Tuning a helical minibinder against a DUF177 protein

The surface covered by the binder was made largely of loops and helical segments, with exposed nonpolar side chains lying beside acidic and basic ones. It belonged to a DUF177 domain-containing protein from Alphaproteobacteria, and the binder was a 74-residue miniprotein with two helices. All structures and binding effects described here were predicted, and none was measured.

Target sequence: MKNRTPNVEFSRPLQVDRVPKLGSTEKLSADPEELKALARRFRIPTLHALSAEIRATPWRGGGMKLEGHITADLEQVSVISLEAFRETISVPLARYFLPHGAVVDNEQEDDADPIDNGWIDLGEVVAETLALDLDPYPRQPGEAFPGHVEDDGPADKAPSPFAVLAEKKGG

Starting binder sequence: MPFFFRRRSRRRIRRILDKLVEKLAELEEFAREWLRRGGDPEARRRARNAYEESKRRLFDWFADILRRLRRRRR

A model of the two together, with the target as the first chain:
């Protein structure tokens, strides 16, 4: 926060020991510089907004449970139309953390992430979660390649179906 | 040592890889649908290009996640 951010686009450190026994609600929001850096990381044209609301609750001796959701307002390029489109997505977040070297005696604890010297970077947790959820084949609902060739039947030496269908009047 | 692995690190890496496999399966199913659609060479070329680019993006995203996980302390 006081230093230049070297490799981290969106950092929101949470000190585990400062979380009350009943838990705390953490609200995160990325600023414009963070949004630009995250868009580059995610390889998307634009990230307009990124926010998260996370309930942090002490869990086991020294651990932390994070539950909540992420909201992102972003642009992607449709693989169908090749045009940018804007969408808002909501991603659930559920993560468990334990101190380094903690003894693990069940499967849930086996999936826990390590706590780094008493800290959890909620911003990086959010960024990782969003990155894993992004759609590898972005498209708007109802989009299809214009392969419907009824208008340019077998008798015509018509242009590519894509060119004809783009006009919408070829009918 | 790295190969003596903390068990939690191995499970998180496996969970990330399982997610990658799941997303690749979705991508392959999408590509199969579009490649099946026809004899129009231009449509098939566009579908192949979209598939290859989406695959590259997916691998880049997961590679970045794995790289950042390895750079965490210890």
């Amino acid at each position: 926060m006081k230093n230049r951010t070297p490799n981290v686009e969106f950092s929101r450190p949470l000190q585990v020991d400062r979380v009350p026994k009943l838990g705390s609600t953490e609200k995160l929001s990325a600023d414009p510089e963070e949004l630009k850096a995250l868009a580059r990381r995610f390889r998307i044209p634009t990230l307009h907004a990124l926010s998260a609301e996370i309930r942090a609750t002490p869990w086991r001796g020294g651990g932390m449970k994070l539950e909540g959701h992420i909201t992102a307002d972003l642009e992607q390029v449709s693989v169908i139309s090749l045009e940018a489109f804007r969408e808002t997505i909501s991603v659930p977040l559920a993560r468990y953390f334990l101190p380094h070297g903690a003894v693990v005696d069940n499967e849930q604890e086996d999936d826990a992430d390590p706590i780094d010297n008493g800290w959890i970077d909620l911003g990086e947790v959010v960024a990782e979660t969003l990155a894993l959820d992004l759609d590898p084949y972005p498209r708007q609902p109802g989009e299809a390649f214009p392969g419907h060739v009824e208008d340019d039947g077998p008798a015509d030496k018509a242009p590519s179906p894509f060119a004809v269908l783009a006009e919408k009047k070829g009918g | 040592m790295p190969f003596f692995f903390r068990r939690r690190s191995r499970r998180r890496i496996r969970r990330i890889l399982d997610k990658l496999v799941e997303k690749l399966a979705e991508l392959e199913e999408f590509a199969r649908e579009w490649l099946r659609r026809g004899g129009d060479p231009e449509a098939r070329r566009r579908a192949r290009n979209a598939y290859e680019e989406s695959k590259r993006r997916l691998f880049d995203w997961f590679a970045d996640i794995l790289r950042r996980l390895r750079r965490r302390r210890r």

Each design added one mutation to the best design so far. The first, L27N, replaced a leucine in binder helix 1 that rested against target Y137. For binding to the target, L27N was predicted to be detrimental. The variant could not be placed on the target with confidence. A small polar amide was probably a poor substitute for leucine beside an aromatic ring.

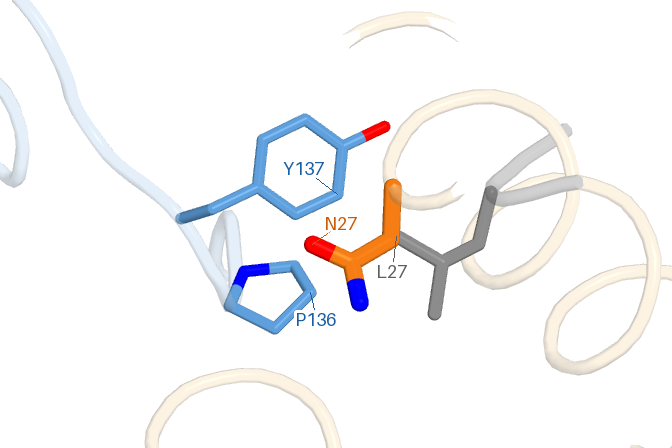
L27N near target P136 and Y137, with the old side chain in gray, the new one in orange and target residues in blue. Throughout, dashed lines are the polar contacts of just the one model drawn; a bond that most other predictions lack is treated as absent in the text.

K23E reversed the charge of a helix 1 lysine that lay against target P136. According to the prediction, the K23E variant bound the target worse than the starting design. No reliable binding arrangement emerged, but target D133 and D135 lay in the same stretch as P136 and may have repelled the glutamate.

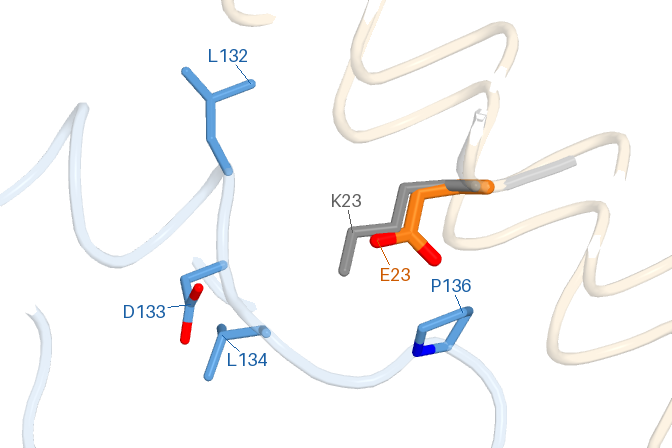
K23E, laid onto the earlier design's pose, with target L132, D133, L134 and P136.

R15K exchanged one basic residue for another in helix 1, where the arginine sat near the likewise positive target R95. Predicted binding after R15K was about the same. The lysine only grazed target D111, and binder R12 stopped packing against target D113. The mutation was not kept.

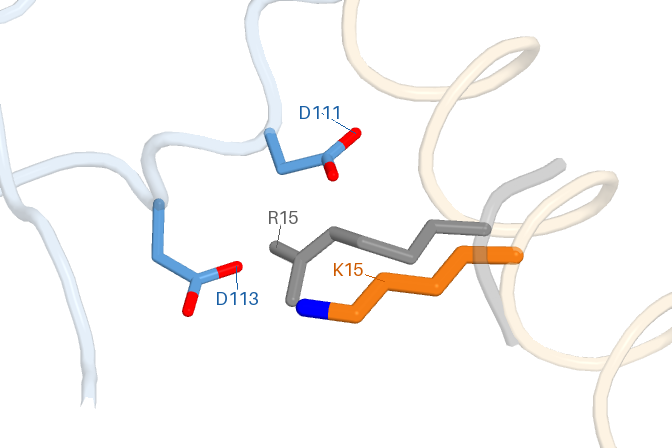
R15K beside target D111 and D113.

R15N removed that positive charge near target R95 altogether. Against the starting design, R15N likely tied on predicted binding. The asparagine also just brushed target D111, while binder R37 gained contact with target H148. Together, the two substitutions suggested that position 15 contributed little in this arrangement, and the arginine stayed.

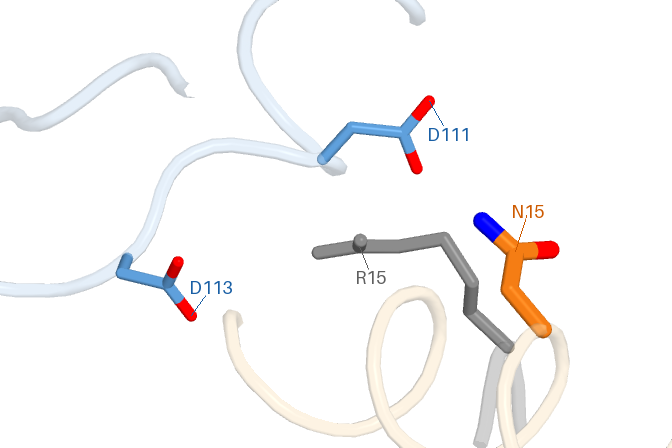
R15N beside target D111 and D113.

L69K put a charge on binder helix 2, replacing a leucine with no persistent target contact. Modelled binding after L69K was better than that of the starting design, and the mutation was carried forward. The lysine had no steady partner either, but the binder shifted. Its E26 gained a hydrogen bond to target Y137 and its W61 packed against target R41 and A131, while its R12 lost target D113 and its W34 lost target A144. The benefit may have come from this repositioning, or from general attraction to an acidic target.

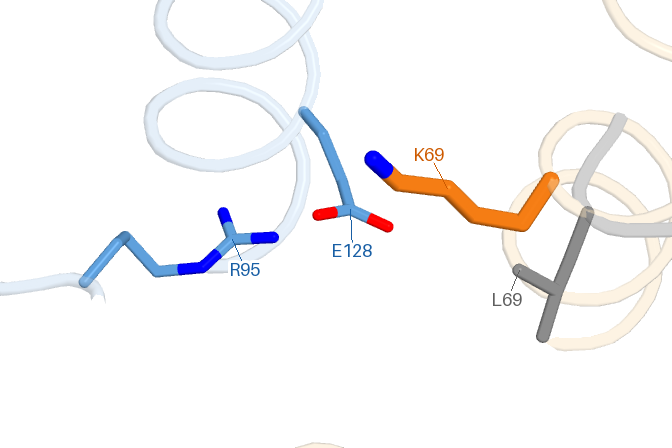
L69K with target R95 and E128.

R12Q neutralized a helix 1 arginine that formed a salt bridge with target E128. In short, the prediction for R12Q was likely worse binding than the L69K design. The glutamine made only glancing contact with target R95 and D113. The binder moved, losing the salt bridge from its R15 to target D113 and hydrogen bonds from its K23 and E26. The charge pair had probably helped hold helix 1 in place.

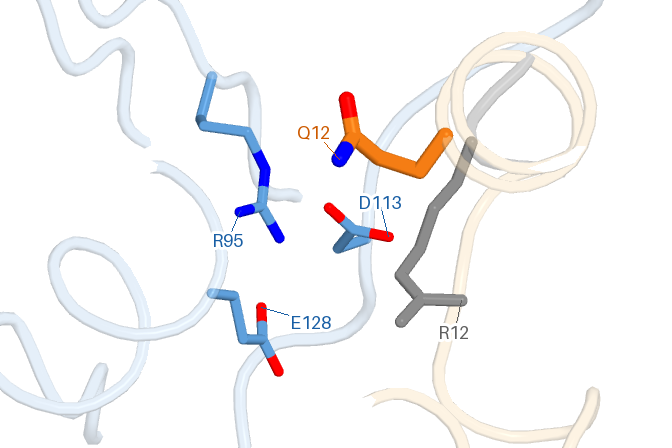
R12Q among target R95, D113 and E128.

R8Y changed an arginine in the loop before helix 1 that leaned on target P114. For binding to the target, R8Y was computed to be detrimental. The tyrosine packed against target E128 and hydrogen-bonded to it, but the binder shifted, and its R15, K23 and A47 lost interactions with target D113, D133 and F145, respectively. The new contacts apparently did not repay those losses.

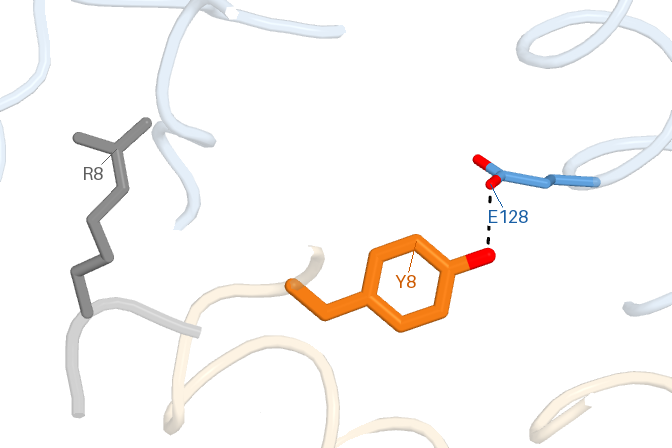
R8Y near target E128, with the old binder laid onto the new pose.

K23G removed a helix 1 side chain. By now this lysine hydrogen-bonded to the backbone of target D133 and L134 and formed a salt bridge with D135, with a further backbone hydrogen bond to Y137. According to the prediction, the K23G variant bound far worse than the best design so far. Its position on the target was uncertain. Taken with K23E, this suggested that the site needed a long, positive hydrogen-bond donor, although glycine may also have weakened the helix.

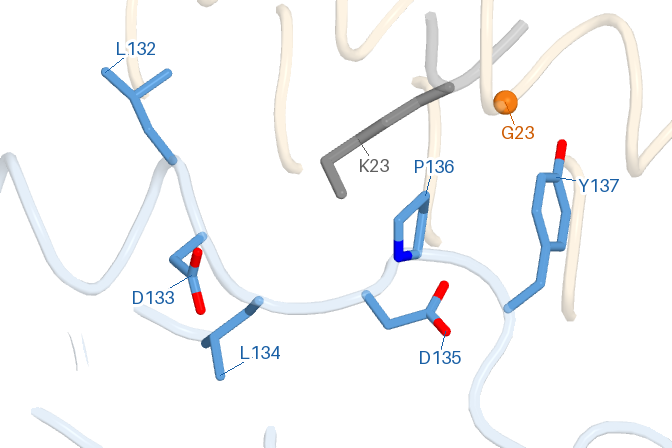
K23G beside the target stretch from L132 to Y137.

D64Y replaced a helix 2 aspartate that formed a salt bridge with target R43. Predicted binding after D64Y was weaker. The tyrosine lay against target R41, F42, A127 and E128, but the binder moved, and its R8, R11 and I16 lost contact with target P114, D111 and L132, respectively. Giving up a charge pair and making room for a ring probably cost more than the added packing returned.

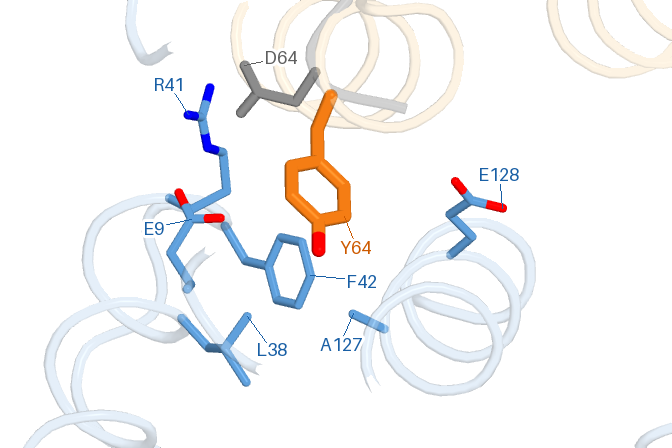
D64Y near target R41, F42, A127 and E128, with the old binder laid onto the new pose.

W61R replaced a helix 2 tryptophan that touched target R41, F42 and A131 and hydrogen-bonded to the A131 backbone. Against the best design so far, W61R likely won on predicted binding, and it was kept alongside L69K. The arginine packed against target A131 and L134 and hydrogen-bonded to the L134 backbone. As the binder resettled, its K19 paired with target D133 and its K23 met target P136, although its salt bridges from R12 to target E128 and from R68 to target E124 were lost. A flexible, positive side chain may have suited this acidic stretch better than a rigid ring.

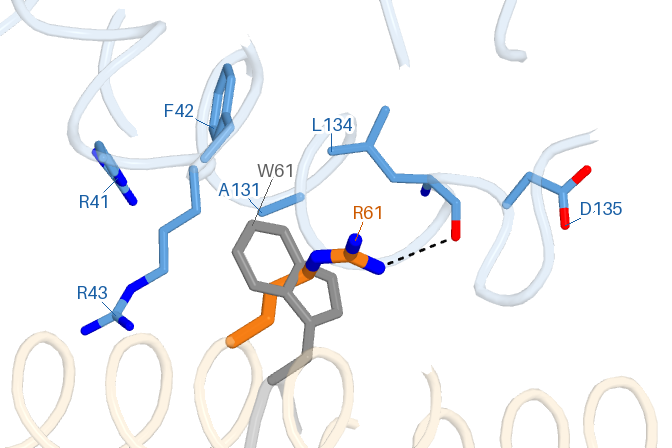
W61R with target R41, F42, A131 and L134.

F30A trimmed a helix 1 phenylalanine that contacted target Y137 and R139. In short, the prediction for F30A was likely better binding, so it joined L69K and W61R. The alanine still touched Y137 but no longer reached R139, and binder A43 lost contact with target H148. These losses did not explain the gain, though the large ring may have crowded the site.

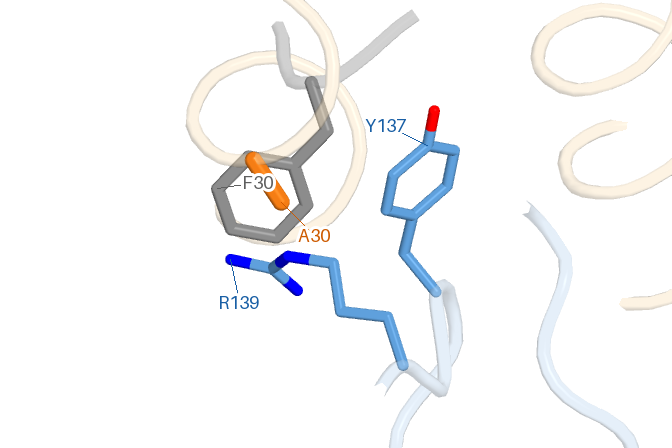
F30A beside target Y137 and R139.

R74Q altered the binder's C-terminal residue, which had no lasting contact with the target. For binding, R74Q was predicted to be roughly neutral, and it was not adopted. The glutamine found no partner either, consistent with a position outside the interface.

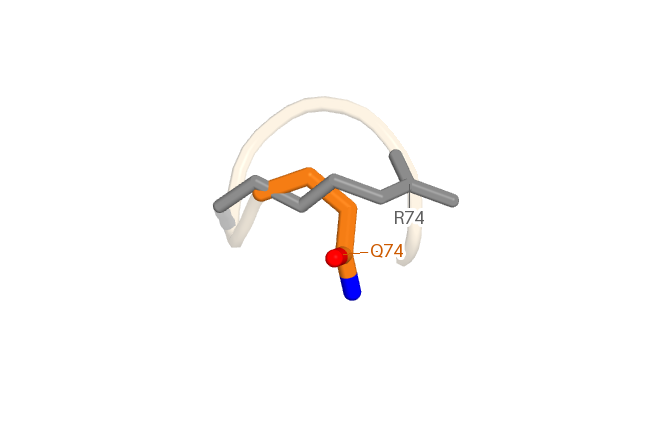
R74Q, with no target residue close enough to be drawn.

E33R reversed the charge of a helix 1 glutamate that scarcely reached target H148. According to the prediction, the E33R variant bound about as well as the best design so far, which was retained. The arginine formed a salt bridge with target E150. Such pairs often add little when exposed to water, as may have happened here.

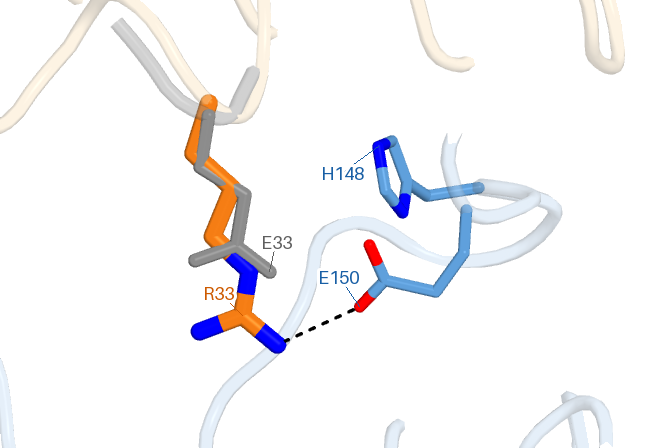
E33R near target H148 and E150.

G38F added a large side chain to the loop between the binder's helices, where glycine lightly touched target H148 and V149. Computed binding after G38F was essentially the same, so the glycine stayed. The phenylalanine only skimmed H148, apparently finding no pocket to fill.

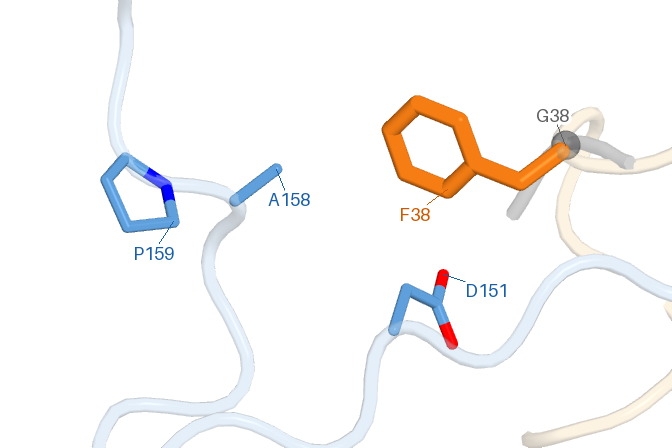
G38F with target D151, A158 and P159.

L27K placed a charge at the helix 1 leucine that now packed against target P136 and Y137. Against the best design so far, L27K likely lost on predicted binding, and by a wide margin. The lysine kept both contacts and added a salt bridge to target D135, but the binder shifted and the charge pairs of its R12 and R15 rearranged. As with L27N, the likely cause was a polar group at a site suited to a nonpolar one.

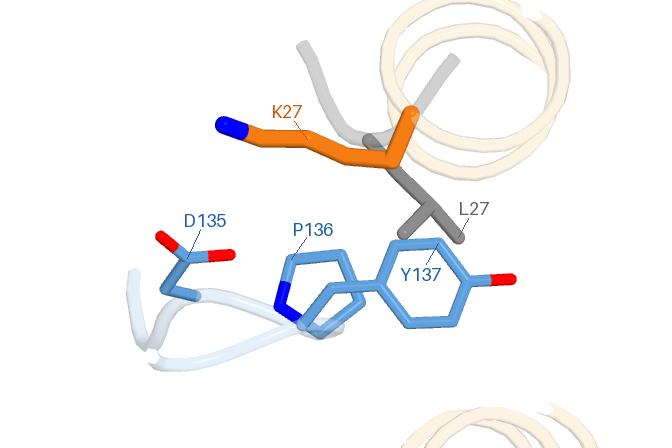
L27K beside target D135, P136 and Y137.

R37K changed an arginine in the binder's connecting loop that lay against target H148 and formed a salt bridge with target D151. Modelled binding after R37K was on par with that of the best design so far, and the mutation was set aside. The lysine held no steady contact, while binder A43 regained target H148. The arginine's contacts therefore seemed dispensable.

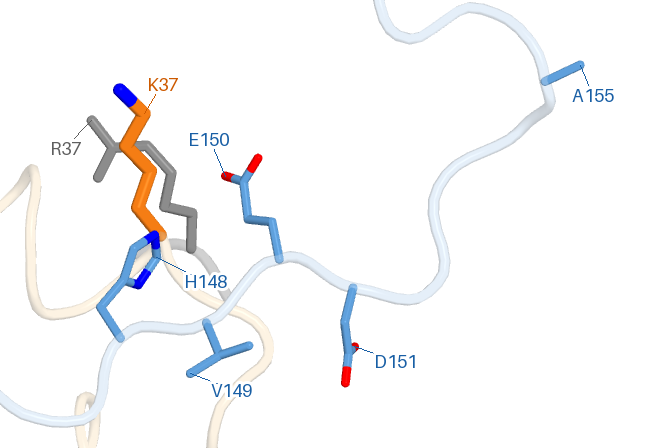
R37K near target H148, V149, E150, D151 and A155.

The best design overall combined F30A, W61R and L69K. It was predicted to bind far better than the starting design, with a confidently modelled interface.

Final binder sequence: MPFFFRRRSRRRIRRILDKLVEKLAELEEAAREWLRRGGDPEARRRARNAYEESKRRLFDRFADILRRKRRRRR

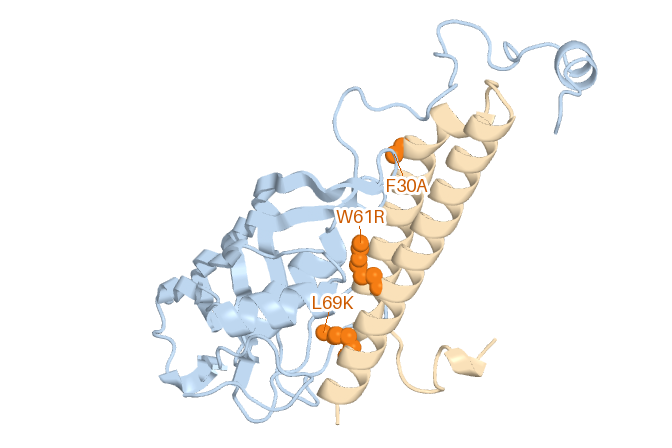
The whole final complex, with the target in pale blue, the binder in pale orange and the side chains that differ from the start as orange spheres.

The predictions favored a binder anchored on the target stretch from A131 to Y137. On helix 1, they preferred leucine at position 27 against target P136 and Y137, lysine at 23 beside target D133, and a small alanine at 30. On helix 2, they preferred arginine to tryptophan at 61, where it reached the backbone of target L134. Binder I16, F62 and I65 covered target L132, and binder W34, A47 and A50 covered target F145, although these nonpolar positions were never varied.

Around this center, the predictions favored keeping binder R8, R12 and D64 and placing lysine at 69, which paired with target D113 and E128 in the final complex. The substitutions tried at binder positions 15, 33, 37, 38 and 74 made little difference. The changes to avoid were polar residues at 27, an acid or glycine at 23, loss of the charge at 12, and tyrosine at 8 or 64, where new local contacts came with a displaced binder and weaker predicted binding.